# A nanobody against a DUF4388 domain from Nitrospirota

This site posed a problem of mixed chemistry: acidic side chains, which are costly to strip of water, lay beside hydrophobic ones on a helix and its neighboring loops. The target was a DUF4388 domain-containing protein from Nitrospirota, and the binder was a nanobody. Nothing here was made or assayed, so structures and binding effects alike are predictions.

Target sequence: MAVLKVFADVLQDFHEKKKNGALYVSVAVASENLIRFYFRDGEIYHLSYGATADRECLDILDCYDLDKAVYFDGMKSAVASSTLPRTRDLISAIRRTGKNVFID

Starting nanobody: QVQLVETGGGLVQAGGSLRLSCATSGFLGGIIKMGWYRQAPGKERELVASILSSGLIAYADSVKGRFTISRDNAKNTISLEMNSLKPDDTAVYYCNIRQGYFGGVDNWGQGTQVTVSS

Backbone model:
Amino acid sequence: MAVLKVFADVLQDFHEKKKNGALYVSVAVASENLIRFYFRDGEIYHLSYGATADRECLDILDCYDLDKAVYFDGMKSAVASSTLPRTRDLISAIRRTGKNVFID
Amino acid sequence: QVQLVETGGGLVQAGGSLRLSCATSGFLGGIIKMGWYRQAPGKERELVASILSSGLIAYADSVKGRFTISRDNAKNTISLEMNSLKPDDTAVYYCNIRQGYFGGVDNWGQGTQVTVSS
Repeated sequence: MAVLKVFADVLQDFHEKKKNGALYVSVAVASENLIRFYFRDGEIYHLSYGATADRECLDILDCYDLDKAVYFDGMKSAVASSTLPRTRDLISAIRRTGKNVFID
Repeated sequence: QVQLVETGGGLVQAGGSLRLSCATSGFLGGIIKMGWYRQAPGKERELVASILSSGLIAYADSVKGRFTISRDNAKNTISLEMNSLKPDDTAVYYCNIRQGYFGGVDNWGQGTQVTVSS
């Protein structure tokens, strides 16, 4: 049963629990691709949305409503490094948007 | 302060075409999204098409292949070309700009009526 949660709270929980894996998030209006959040010891080190990556995904994340999220424990990206803001700063920015997501 | 003015709405027969235009003026800095939304009577406003500052274009599934969004930076206009119109496309169409990342401000036009007769 999917549960509606504040998206920033989901990310904060993963950060605090030092998760290693990938969170796949669908976008309500554009379902052809998923936003993929890659975590290493709770730090988000890579974002992707189709061919768009990292900082270039931030406008997608800001501007569109999210739908569902699924976590894949232990899943890694081929990309080892990132131009993303610090994870705590990214979570704070996302919290200001008030976005929700359905997560299992 | 941003002002958005939609034009190009009207009455058209099913299968017809319309081109909506949105003139933008005022302070246009920090735009991260430009788009068209629509609202039919008794329904919620829904996204029709958008262009993000990243260049990503998105369409609602119901309009893919029939509608085309574009922008003209020189004229500060956002356009929606609507082809193969259906009665279900009947709605008030609103131009939208979002300025500022994460917690930014949405600005809306007054809307233009599109009515598609069968």

Numbering runs sequentially along each chain and follows no antibody scheme. Each mutant was built from, and compared with, the best design so far, called the incumbent.

## CDR1, CDR2 and the acidic helix

The first mutant was I32K+S53M. Binder Ile32 had rested against target Asp62 and Cys63, and binder Ser53 had hydrogen-bonded to target Asp59. The pair was predicted to be tolerated, without gain, and the starting design stayed. Lys32 only grazed the target's Asp59 and Met53 found no lasting partner, so the added charge formed no salt bridge.

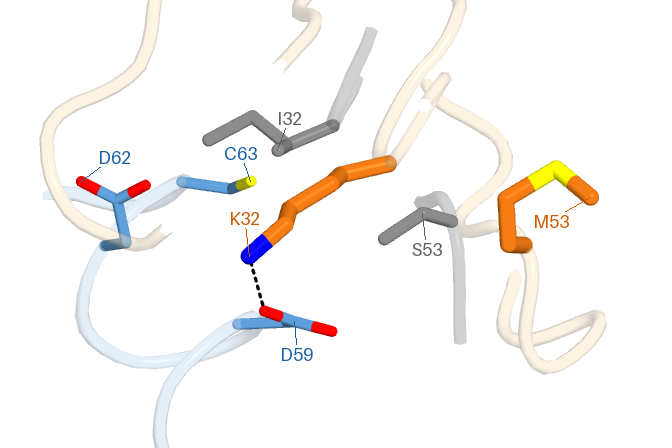
I32K+S53M near target Asp59, Asp62 and Cys63, with old side chains gray, new ones orange and target residues blue. Dashes in these pictures mark polar contacts in a single prediction; the discussion ignores those that don't recur across predictions.

A58M lengthened a CDR2 alanine that had scarcely reached target Ala30 and Tyr64. Computed binding went up, and this mutant became the incumbent. Met58 lay against target Ala30, Tyr49 and Tyr64, while the binder's framework Asp61 gained contacts with target Ala30 and Ser31. Filling that hydrophobic space probably outweighed the hydrogen bonds lost to target Asp59.

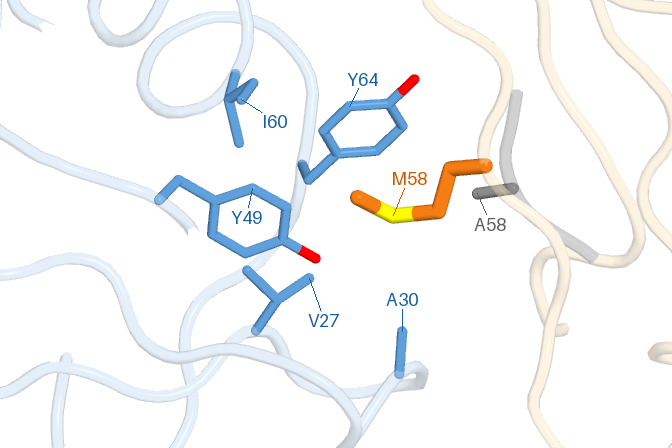
A58M among target Val27, Ala30, Tyr49, Ile60 and Tyr64.

In I32Q+L52Q, glutamines replaced binder Ile32, which touched target Cys63, and binder Leu52, which nestled among target Asp59, Ile60, Cys63 and Tyr64. The pair was predicted to be severely damaging. No reliable binding geometry emerged. Polar amides may have suited this largely nonpolar patch poorly, though neither replacement was isolated.

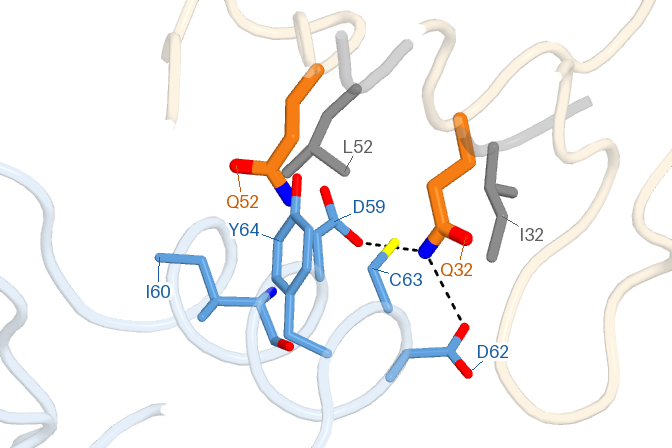
I32Q+L52Q with target Asp59, Ile60, Asp62, Cys63 and Tyr64.

## CDR1 and CDR3 around target Cys63

K33F+G103A came next. Binder Lys33 had leaned on target Cys63 and Tyr64, hydrogen-bonding to the former's backbone, and binder Gly103 had skimmed target Asp62, Arg96 and Thr97. The mutant was far superior by the score and took over. Phe33 covered the same two residues, Ala103 met target Arg96, and binder Met58 reached target Ile60. Swapping a partly buried charge for a ring plausibly helped, but the credit belonged to the pair.

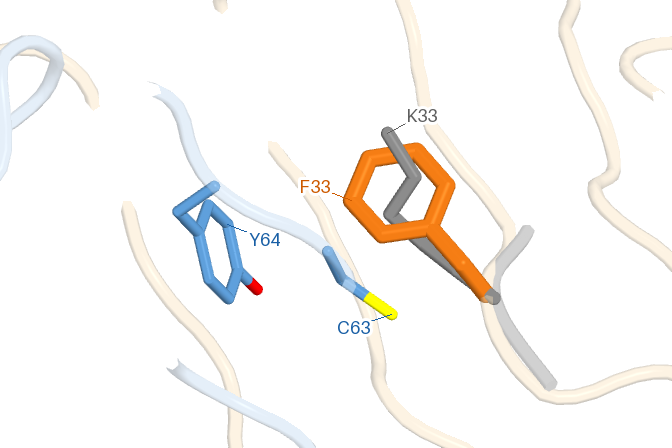
K33F beside target Cys63 and Tyr64.

F33M+R98L replaced that ring together with binder Arg98, which held target Asp62 by a salt bridge and a hydrogen bond to its backbone. Computed binding fell steeply, and the complex could not be placed with confidence. Leucine could supply neither polar interaction, a possible cause.

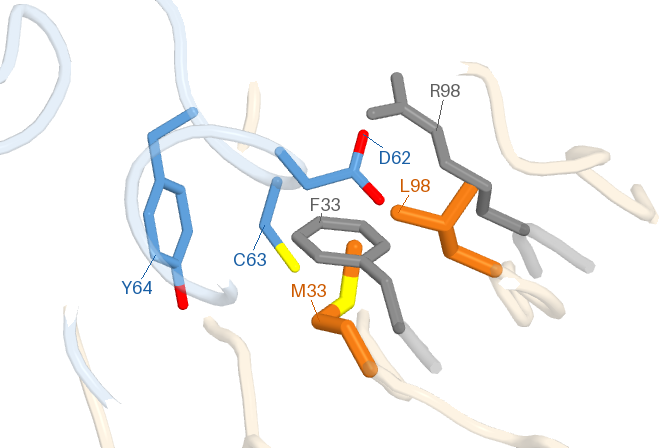
F33M+R98L near target Asp62, Cys63 and Tyr64.

F33M reappeared in F33M+S53R+Y59L+A103G. In the binder, Phe33 had covered target Cys63 and Tyr64, Ser53 no longer had a steady partner, Tyr59 had brushed target Val29 and Ala30, and Ala103 had touched target Arg96. The set was predicted to be advantageous, and all four were carried forward. Met33 kept both contacts, Leu59 and Gly103 made only faint ones, and Arg53 formed a salt bridge with target Asp59, perhaps the source of the gain. Since methionine was acceptable here, R98L became the likelier cause of the preceding loss.

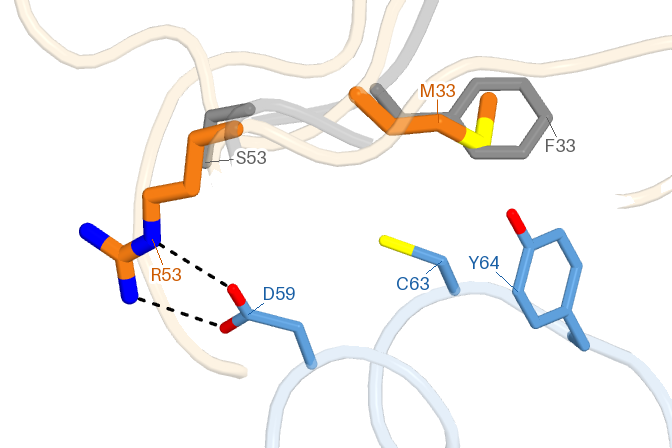
F33M and S53R with target Asp59, Cys63 and Tyr64.

I32R+M33I altered the CDR1 residues that lay over target Asp62 and Cys63 (Ile32) and over Cys63 and Tyr64 (Met33). This mutant was markedly inferior by the score. Arg32 paired with target Asp59 but came close to target Arg55. Ile33 met the target's Asp59 and Cys63 but missed its Tyr64, and binder Leu52 slid off Cys63 and Tyr64. Charge repulsion and a displaced hydrophobic center could both have contributed.

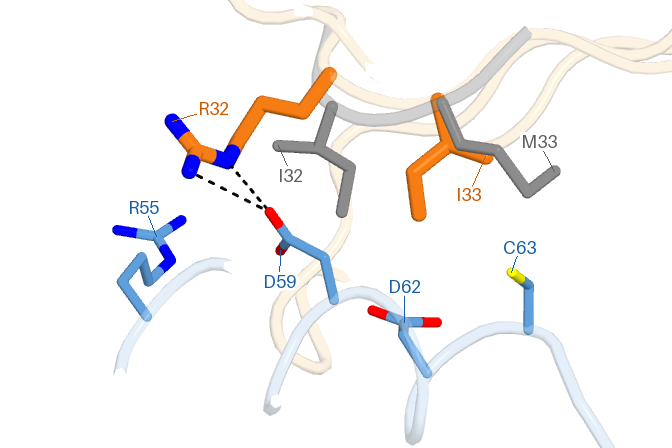
I32R+M33I near target Arg55, Asp59, Asp62 and Cys63, with the old binder laid onto the new pose.

## CDR3 and the two target helices

Y101P+G103A changed binder Tyr101, which lay against target Leu58, and Gly103, which hovered near target Asp62 and Arg96. Computed binding hardly moved, so the incumbent stood. Pro101 made little contact. Ala103 touched target Arg96 and Thr97 and gained a backbone hydrogen bond to target Asp62 as binder Phe102 lost one, which may have been an even trade.

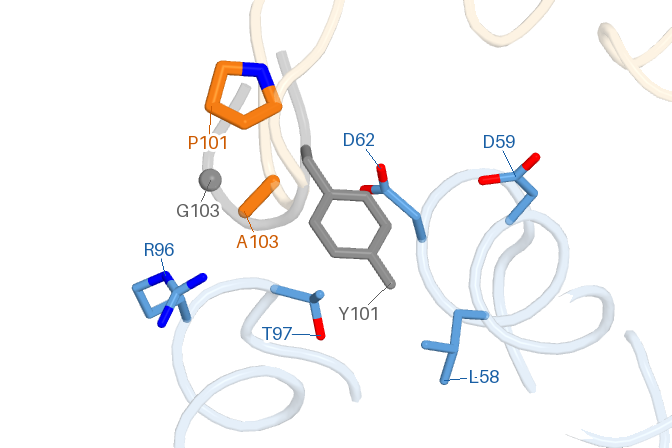
Y101P+G103A with target Leu58, Asp59, Asp62, Arg96 and Thr97.

I32S+L52Q+F102M+G103D spanned all three loops. Binder Ile32 and Leu52 had flanked target Cys63, and Gly103 had lightly touched target Asp62 and Arg96. Binder Phe102 had sat among target Leu58, Leu61, Asp62, Ala93, Ile94 and Thr97. The combination was predicted to be highly damaging and gave no trustworthy pose. Lost hydrophobic surface and a new acid near target Asp62 were both plausible causes.

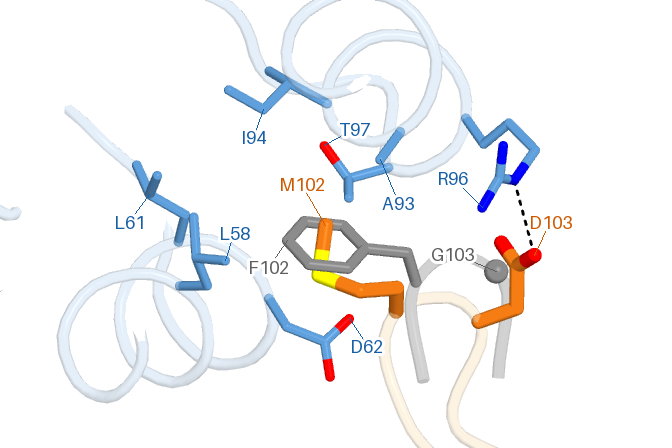
F102M and G103D with target Leu58, Leu61, Asp62, Ala93, Ile94, Arg96 and Thr97.

## The surface around target Tyr64

M33P+R53S+M58K+L59Y replaced four binder residues: Met33 on target Cys63 and Tyr64, Arg53 on target Asp59, Met58 on target Val29, Tyr49 and Tyr64, and Leu59 at the fringe of target Ala30. Computed binding went down sharply, leaving the arrangement of the complex uncertain. Serine and tyrosine had served in earlier incumbents, so suspicion fell on proline's backbone constraints and on lysine's charge in a hydrophobic space.

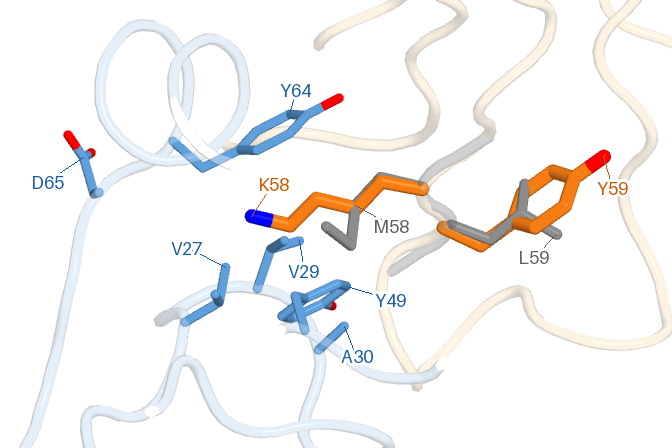
M58K and L59Y near target Val27, Val29, Ala30, Tyr49, Tyr64 and Asp65, with the mutant laid onto the earlier design's pose.

M33F+Y101K exchanged the methionine on target Cys63 and Tyr64 and the tyrosine on target Leu58. The result was superior by the score and became the incumbent. Phe33 kept the same partners, binder Met58 regained target Ile60, and Lys101 merely brushed target Asp62. The rigid ring may have fitted better, or the lysine may have suited the acidic surroundings; the pair could not be separated.

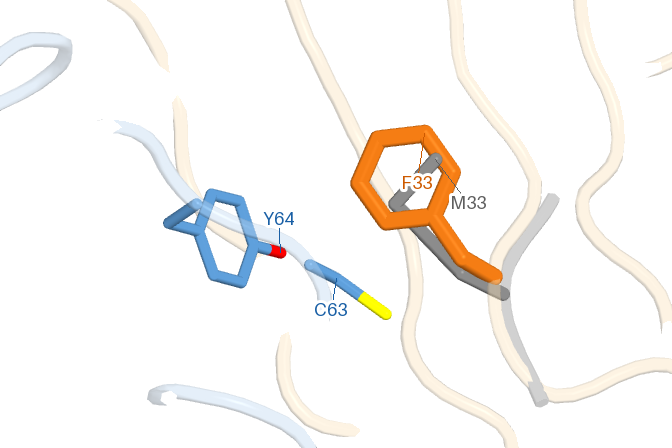
M33F against target Cys63 and Tyr64.

L52F alone enlarged the binder leucine enclosed by target Asp59, Ile60, Cys63 and Tyr64. It was predicted to be strongly damaging. Phe52 touched all the same residues, but binder Leu47 and Met58 both lost target Val29. The ring probably fitted the space badly and shifted its neighbors.

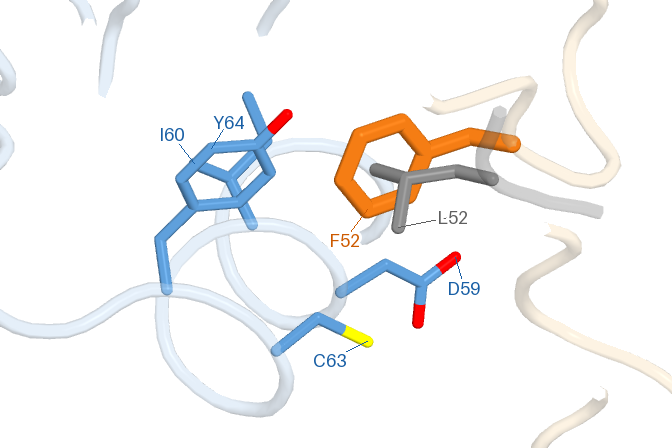
L52F among target Asp59, Ile60, Cys63 and Tyr64.

F33Y+L52F+L56R+F102M combined that replacement with changes to binder Phe33 on target Cys63 and Tyr64, binder Leu56 on target Ile60, and binder Phe102 between the target's helices. The score placed it far below the incumbent. Tyr33 traded target Tyr64 for Asp62, Arg56 left target Ile60 for Thr52 and a salt bridge with Glu56, and Met102 largely kept the ring's contacts. L52F could have sufficed to explain the loss, so the others remained unjudged.

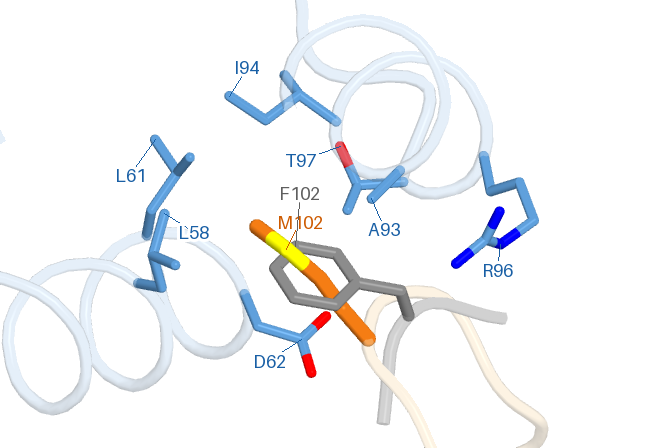
F102M with target Leu58, Leu61, Asp62, Ala93, Ile94, Arg96 and Thr97.

I32P+L52M replaced the binder isoleucine touching target Cys63 and the same enclosed leucine. Computed binding dropped a long way. Met52 retained leucine's partners, but Pro32 had no persistent contact, and binder Asp61 lost its hold on target Val29, Ala30 and Ser31. Either a reshaped CDR1 or a poorer fit by methionine might have tilted the nanobody.

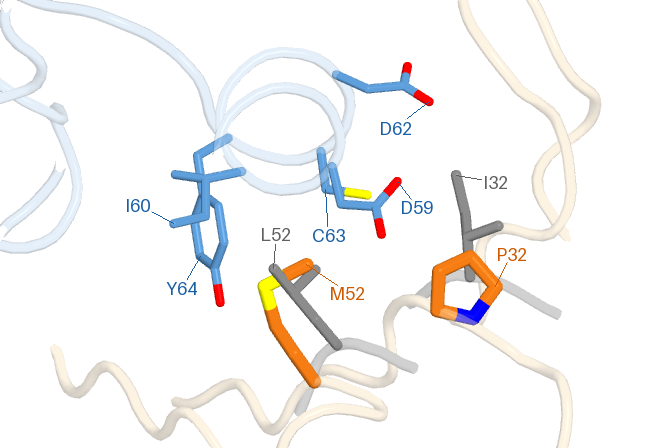
I32P+L52M near target Asp59, Ile60, Asp62, Cys63 and Tyr64.

## The margins of CDR1 and CDR3

I32R, on its own, removed the isoleucine lying against target Cys63. The mutant was plainly inferior by the score. Arg32 formed salt bridges with target Asp59 and Asp62, yet binder Arg98 lost its hydrogen bond to the Asp62 backbone, and binder Asp61 let go of target Val29 and Ala30. The new ion pairs apparently did not repay the disturbance elsewhere.

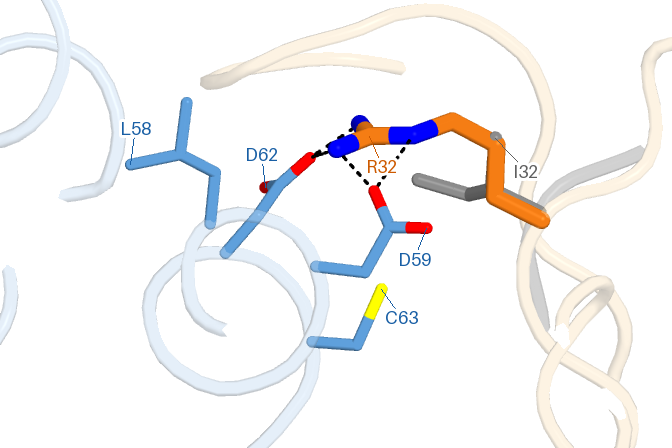
I32R beside target Leu58, Asp59, Asp62 and Cys63.

V105I enlarged a CDR3 valine that had no regular contact with the target. It was predicted to be neutral and was not kept. Ile105 also stayed clear of the target, which probably explained the indifference.

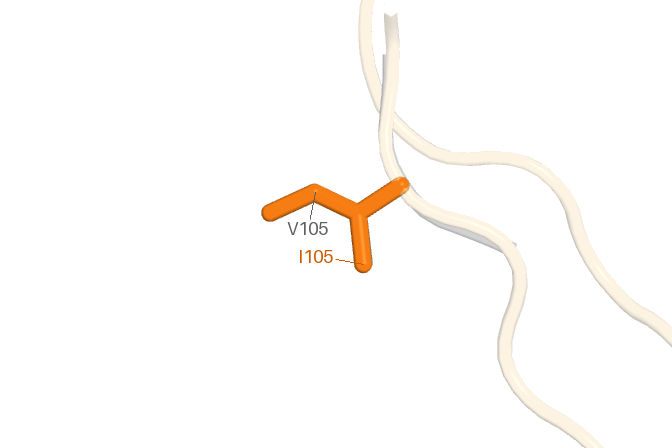
V105I, with no target residue close enough to be drawn.

## What the target wanted

The best design overall was the incumbent established by M33F+Y101K. It differed from the start by K33F+S53R+A58M+Y59L+Y101K, had a confidently modelled interface, and was predicted to bind far better.

Final nanobody: QVQLVETGGGLVQAGGSLRLSCATSGFLGGIIFMGWYRQAPGKERELVASILRSGLIMLADSVKGRFTISRDNAKNTISLEMNSLKPDDTAVYYCNIRQGKFGGVDNWGQGTQVTVSS

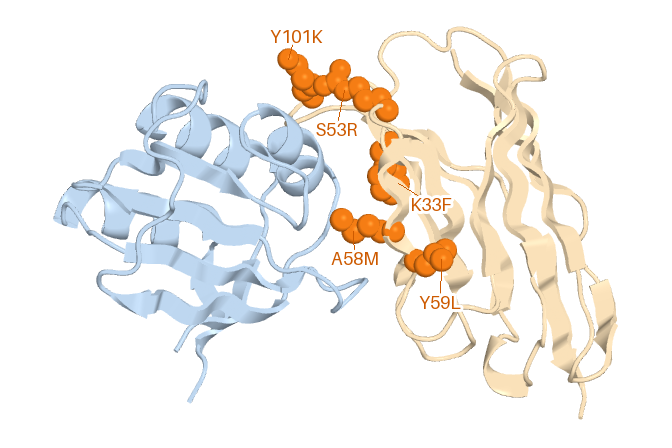
The whole final complex, with the target pale blue, the binder pale orange and side chains that differ from the start as orange spheres.

The predictions favored a closely fitted hydrophobic center over target Ile60, Cys63 and Tyr64. On the binder, this meant leucine at 52, methionine at 58, and phenylalanine or methionine at 33, bordered by Ile32, Leu47 and Leu56. Binder Phe102 filled the space between the target's helices in every incumbent, although it was never replaced alone.

Polar partners were favored around that center: binder Arg98 for target Asp62, binder Arg53 for target Asp59, and binder Ser50 for target Tyr64. The framework also took part, with binder Asp61 holding the target loop from Val29 to Ser31 and binder Lys64 pairing with target Glu32. Binder positions 101, 103 and 105 appeared permissive toward modest changes or, at 101, even drastic ones.

The clearest things to avoid were phenylalanine at binder position 52 and arginine at 32, each predicted to be damaging alone. Combinations that put glutamine or methionine at 52, proline at 32 or 33, lysine at 58 or leucine at 98 were also disfavored. Added salt bridges brought no predicted benefit when they came at the cost of the existing fit.